Interviewer: The target is a bacterial CENP-V/GFA domain-containing protein, with this sequence: MQNGSCLCGAVAFTIDGELSQPSACHCGQCRKQSGHVWSSTWTHQDHLSFTASDTLTWFRASDTARRGFCRSCGSFLFWQHNDEDTISISMGALSEPTGLTLSKHIFVADKGDYYDITDDLPQRAQ

The starting nanobody, numbered sequentially along its chain, is: QVQLVESGGGLVQPGGRLRLSCAASGFTTNYYLVQWYRQSPGTERELVAAIFVRSGSTDYGDSVKGRFTISRDNAKTTVYLEMNSLKPEDTATYYCSANKFLDRYWGRGTQVTVSS

The predicted pose of the binder on its target:
Amino acid sequence: MQNGSCLCGAVAFTIDGELSQPSACHCGQCRKQSGHVWSSTWTHQDHLSFTASDTLTWFRASDTARRGFCRSCGSFLFWQHNDEDTISISMGALSEPTGLTLSKHIFVADKGDYYDITDDLPQRAQ
Amino acid sequence: QVQLVESGGGLVQPGGRLRLSCAASGFTTNYYLVQWYRQSPGTERELVAAIFVRSGSTDYGDSVKGRFTISRDNAKTTVYLEMNSLKPEDTATYYCSANKFLDRYWGRGTQVTVSS
């Protein structure tokens, strides 16, 4: 139903199932990896099927989570708690139309100093 | 433990029809994508059709659109490829694959030959 890929297309996937309302994460790791705030949706990993994954590379940023990216083009695509059955997916990786609208900001306590949040969406410190 | 078994290949005249089956076993859920690929000697594998087993959502390669139909049975354990208006260009070994998250499984393939 919903398709997604990295910038170069070498990581490609499809999703058959419900996606959460997207959030924007302001944490330092997300800002370092994506270049700014990272917006993602999440779903059960059973809904996700890869059609190309040879360049998909996992970085263990902590003992509890891993971050998936394309080693060919650098696109930051996935975040996942280790051994959990849900997965977060970059909103920027999804083909439009997505049918989704940003719903909240998270980890605002770690927000960068170079911008303001100007919308009225809910904000969580963490 | 996961197995994919293709069947239904054979020799058929141009303009004929054939139905391929891909029987899947060993999956604990129906959350996976089945794809049909084909390959002639000396060529790369070509995507023919795809179906999400749970939802029944489908996609087709341009060269077969309008002639081939992918479907699954009510129990969602067998995926079919109905091939109509067959042409000599459709001659190939046809493979099914199943994609569940990062895991990919292949069948052994079944031969389709379209010849007068």

Designer: Every structure and every effect on binding here is computed, not measured.

Interviewer: The first round changes the binder from F to L at position 101. What happens?

Designer: The variant is expected to be a much weaker binder. F101, in CDR3, packs against the target's Q45, L48, F50 and I87 and forms backbone hydrogen bonds with L48 and F50. Leucine yields no reliable pose, perhaps because it lacks the ring's broad surface.

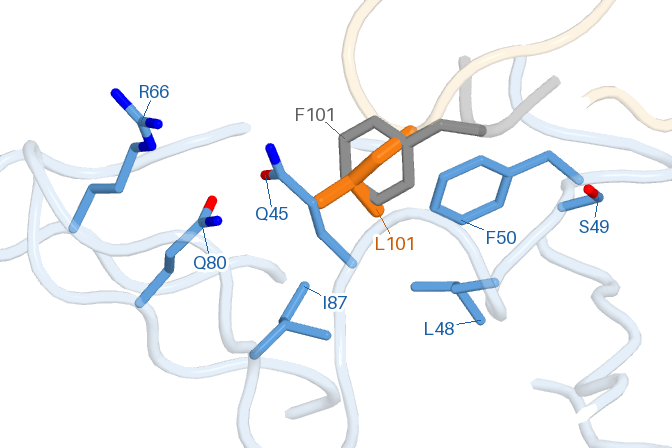
F to L at position 101, old side chain gray and new orange, with target residues including Q45, L48, F50 and I87 in blue. The close-ups each come from a single predicted structure, whose polar contacts are dashed; only those that persist from model to model count as bonds in the text.

Interviewer: And L to S at position 102?

Designer: That is expected to hurt badly. L102, also in CDR3, rests against the target's F50, and with serine the binding mode becomes uncertain. A small polar group probably cannot replace that hydrophobic contact.

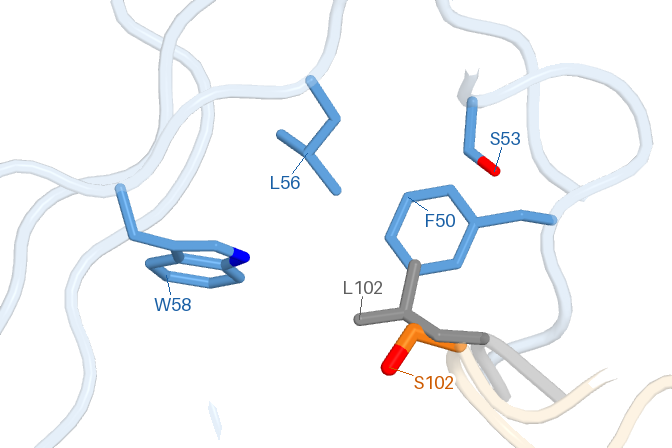
L to S at position 102, with target F50, S53, L56 and W58.

Interviewer: What about T to R at position 29?

Designer: We expect a weaker binder. T29, in CDR1, has no consistent contact with the target, and the arginine variant cannot be placed confidently, so contacts don't explain the loss.

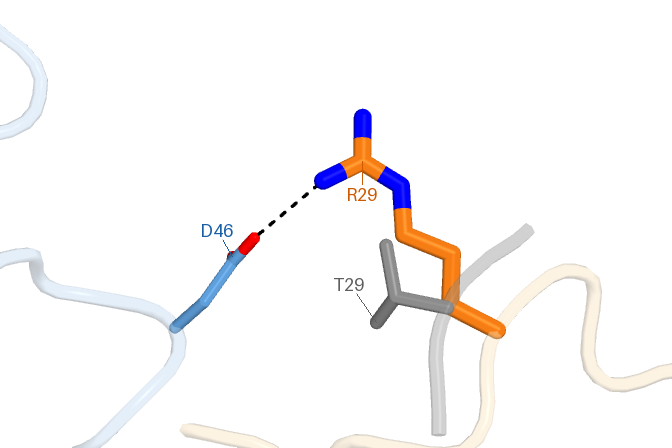
T to R at position 29, with target D46.

Interviewer: How does S to H at position 55 fare?

Designer: It is expected to bind far more weakly. S55, in CDR2, hydrogen-bonds to the target's D16. Histidine leaves no dependable pose; its ring may be too bulky to stand in for the hydroxyl.

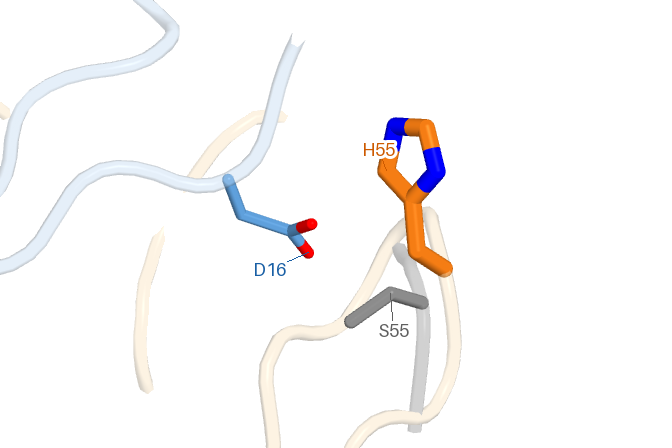
S to H at position 55, with target D16.

Interviewer: What does N to P at position 99 do?

Designer: It is expected to hurt a great deal. N99, in CDR3, hydrogen-bonds through its backbone to the target's S49 and also bonds to the backbone of F50. Proline has no amide hydrogen to donate and restricts the loop, which may be why no convincing pose emerges.

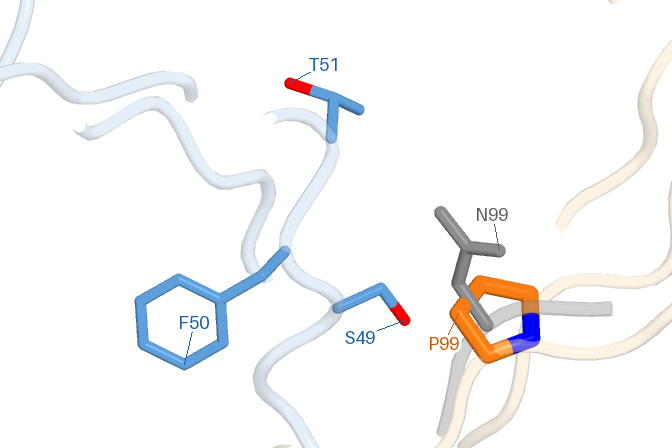
N to P at position 99, with target S49, F50 and T51.

Interviewer: And Y to W at position 31?

Designer: A weaker binder is expected. Y31, in CDR1, lies against D46 and H47 in a target helix. With tryptophan the placement is unclear, and the larger ring may simply fit poorly.

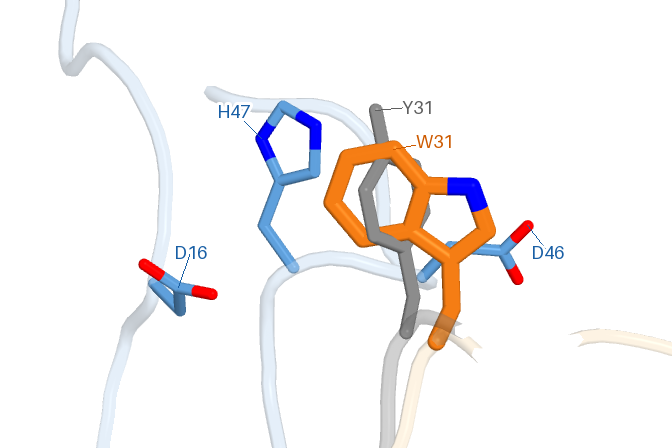
Y to W at position 31, with target D16, D46 and H47.

Interviewer: What comes of T to Y at position 58?

Designer: This is expected to be a stronger binder, and it becomes the reference, the design that further substitutions build on. T58, in CDR2, has no lasting target contact, and tyrosine only grazes the target's M1. So light a touch hardly explains the gain.

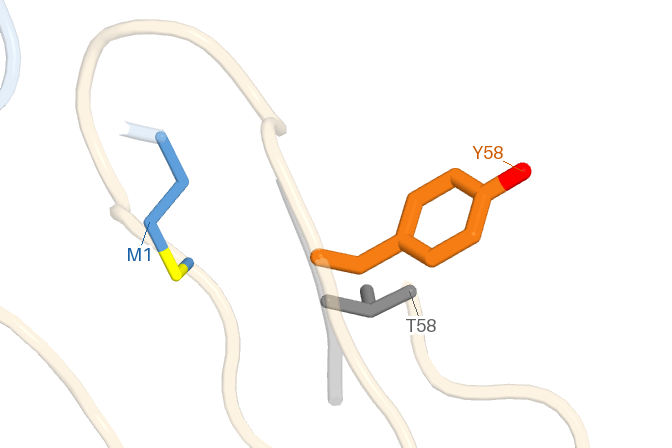
T to Y at position 58, with target M1.

Interviewer: On that reference, what about F to I at position 101?

Designer: It is expected to hurt severely. The phenylalanine's packing and its backbone bonds to the target's L48 and F50 give way to an unresolved pose. As with leucine, being hydrophobic does not seem to be enough.

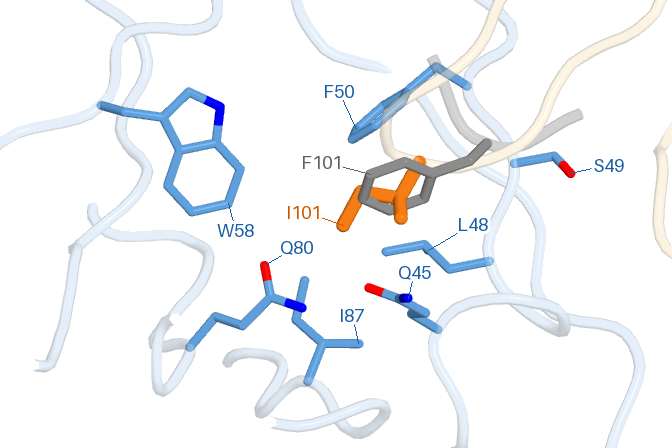
F to I at position 101, with target Q45, L48, F50 and I87.

Interviewer: And Y to H at position 31?

Designer: Binding is expected to stay about the same, so the reference keeps tyrosine. Histidine still packs on the target's D46 but no longer on H47, and the binder's K100 loses its salt bridge to D46. A modest ring apparently suffices, and those two contacts look dispensable.

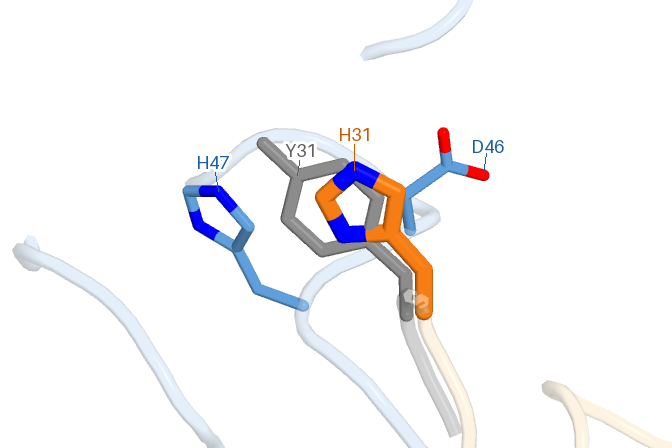
Y to H at position 31, with target D46 and H47.

Interviewer: What happens with F to E at position 52?

Designer: That is expected to help, and it joins Y58 in the new reference. F52, in CDR2, packs against the target's M1, T14, I15 and D16. Glutamate hydrogen-bonds to T14 and stays against D16, despite their shared negative charge. The binder's L33 now packs on M1 and its R54 on D16, while K100 loses its salt bridge to D46 and F101 its contact with I87. The new bond and shifted packing may outweigh the repulsion.

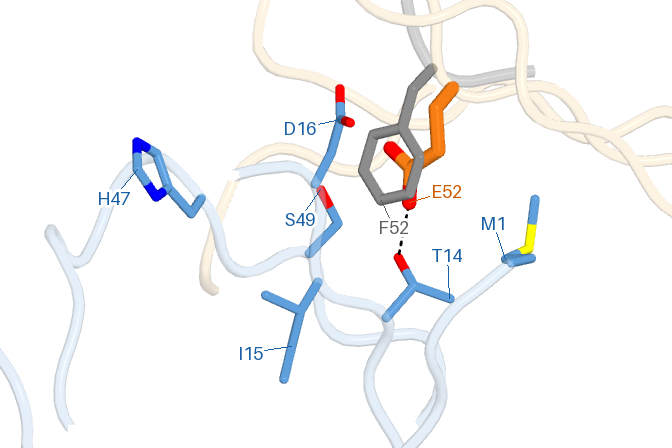
F to E at position 52, with target M1, T14, I15 and D16.

Interviewer: How about F to V at position 101?

Designer: We expect a far weaker binder. In the reference, F101 still covers the target's Q45, L48 and F50, whereas valine gives no trustworthy pose. Valine is smaller still than leucine or isoleucine, which again suggests that the site needs a large, flat side chain.

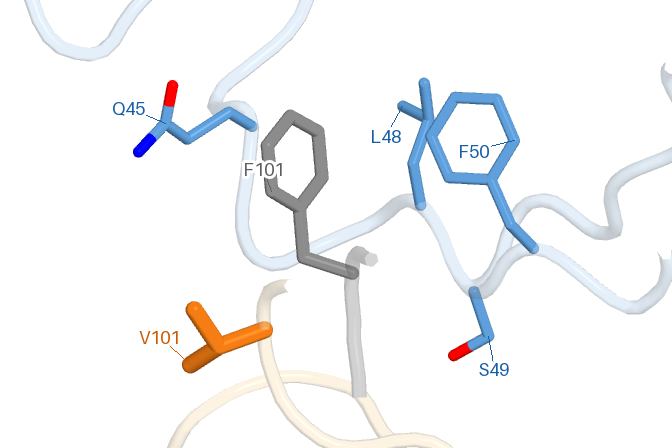
F to V at position 101, laid onto the earlier design's pose, with target Q45, L48, S49 and F50.

Interviewer: And S to D at position 55?

Designer: It is expected to hurt greatly. S55 hydrogen-bonds to the target's D16 through both backbone and side chain. Aspartate loses those bonds and sets a negative charge against D16, a likely source of repulsion. The binder's E52 picks up M1, and K100 and F101 regain D46 and I87, without making up for it.

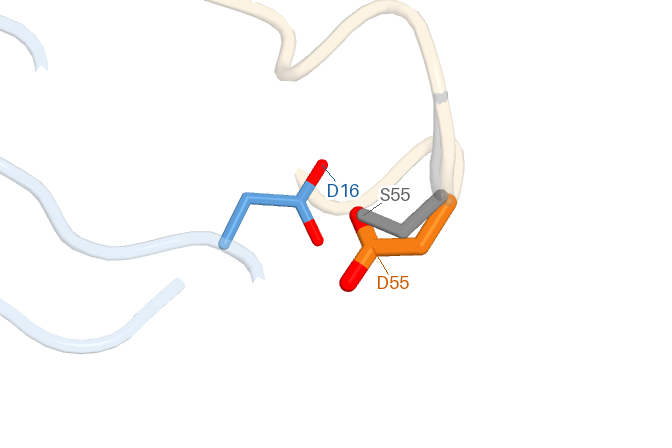
S to D at position 55, with target D16.

Interviewer: What does R to Y at position 54 give?

Designer: A much weaker binder is expected. R54, in CDR2, packs on the target's D16 and forms a salt bridge with it. Tyrosine keeps the packing and adds a backbone hydrogen bond, but carries no charge. The binder's Y31 and E52 gain contacts with D16 and M1, while its R104 loses a bond to the backbone of T51. The missing positive charge probably matters most, with E52 so near D16.

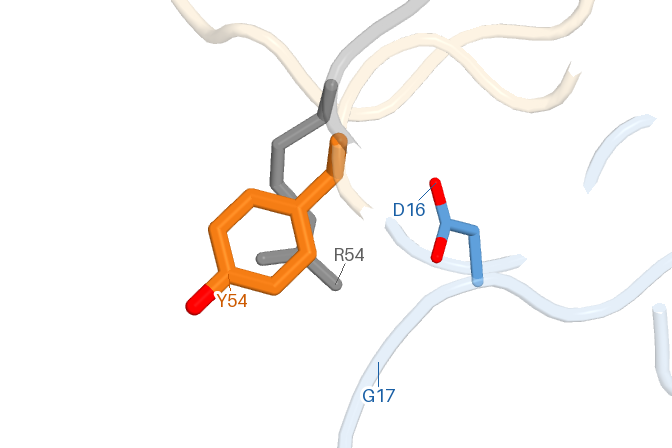
R to Y at position 54, with target D16 and G17.

Interviewer: And Y to R at position 58?

Designer: It is expected to make little difference, and tyrosine stays. Both side chains just brush the target's M1, so the earlier gain does not appear to require an aromatic ring.

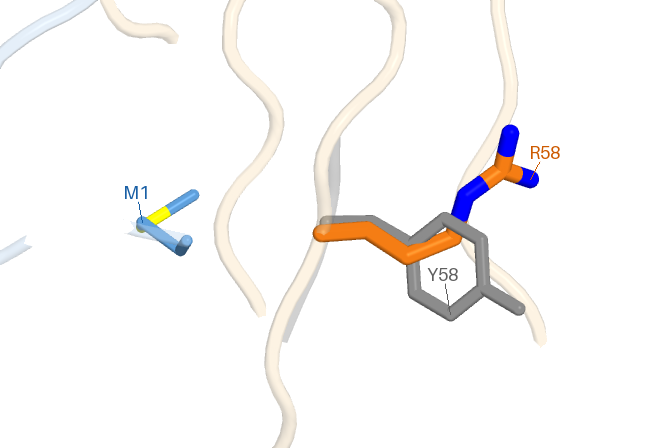
Y to R at position 58, with target M1.

Interviewer: What about E to R at position 52?

Designer: That is expected to hurt markedly. Arginine keeps the hydrogen bond to the target's T14, forms a salt bridge with D16, bonds to S49 and the backbone of H47, and packs on M1. K100 and F101 also recover their contacts. But the binder's R54 stops packing on D16, and its S57 and R104 lose bonds to the backbones of M1 and T51. The long side chain may disturb its neighbors, so attractive local contacts can mislead.

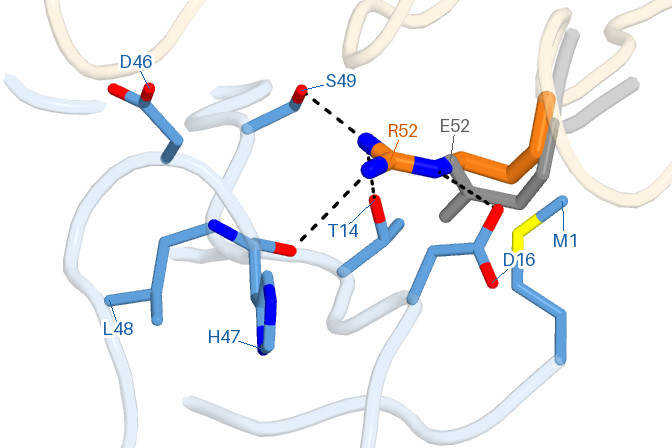
E to R at position 52, with target M1, T14, D16, H47 and S49.

Interviewer: How does Y to E at position 31 turn out?

Designer: It is expected to be a far weaker binder. The ring that lies against the target's D46 and H47 is gone, and no clear pose remains. Unlike histidine, glutamate would bring a negative charge toward D46, which plausibly repels it.

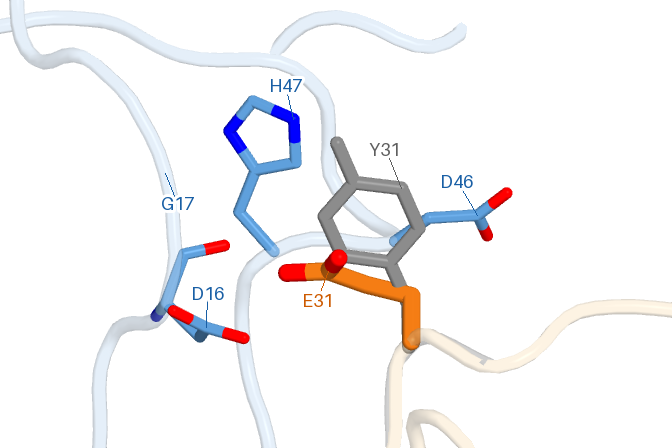
Y to E at position 31, laid onto the earlier design's pose, with target D16, D46 and H47.

Interviewer: And E to G at position 52?

Designer: We expect that to hurt heavily. Glycine loses the hydrogen bond to the target's T14 and only skims M1 and D16. As with arginine, the binder's R54 stops packing on D16 and its S57 trades a hydrogen bond to M1 for packing. Added contacts from L33 and K100 don't compensate. Glutamate may help hold CDR2 in position.

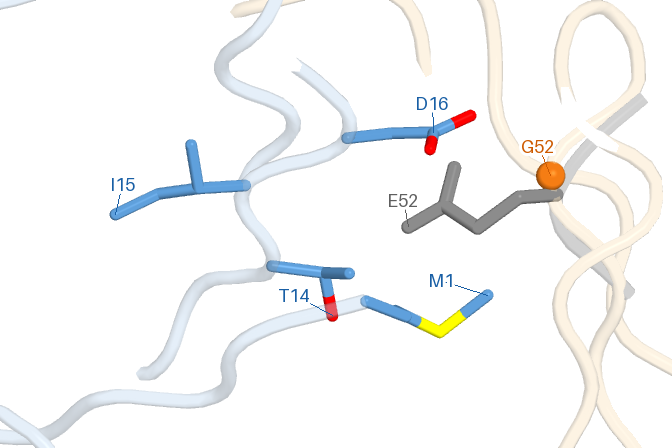
E to G at position 52, with target M1, T14, I15 and D16.

Interviewer: Which design comes out best overall?

Designer: The one with T to Y at position 58 and F to E at position 52. It is expected to be a much stronger binder than the start, though its predicted interface is only moderately confident. Its sequence is: QVQLVESGGGLVQPGGRLRLSCAASGFTTNYYLVQWYRQSPGTERELVAAIEVRSGSYDYGDSVKGRFTISRDNAKTTVYLEMNSLKPEDTATYYCSANKFLDRYWGRGTQVTVSS

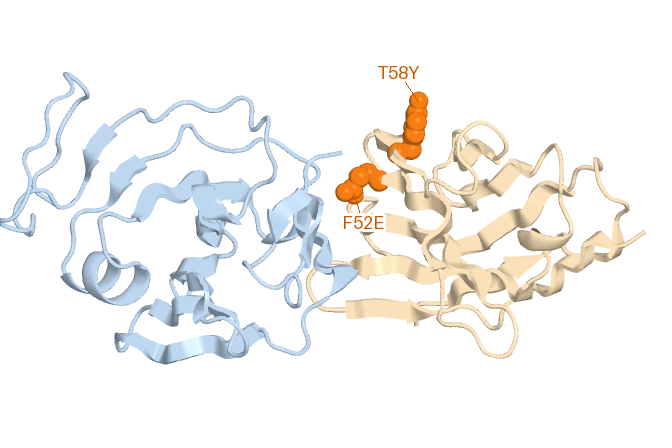
The whole final complex, target pale blue and binder pale orange, with side chains that differ from the start as orange spheres.

Interviewer: What does this target want from a binder?

Designer: The predictions favor two contact regions. Along the target's L48 to T51, CDR3 needs phenylalanine at 101, a hydrophobic side chain such as leucine at 102, and the hydrogen bonds of N99. Around the target's T14 and D16, CDR2 does best with glutamate at 52, positively charged arginine at 54 and a small hydroxyl at 55. Tyrosine or histidine suits position 31, beside the target's D46, and tyrosine or arginine suits 58, for unclear reasons.

They disfavor aliphatic replacements at 101, serine at 102, proline at 99, arginine at 29, and arginine or glycine at 52. They also argue against losing the charge at 54, and against extra bulk or negative charge at 31 and 55.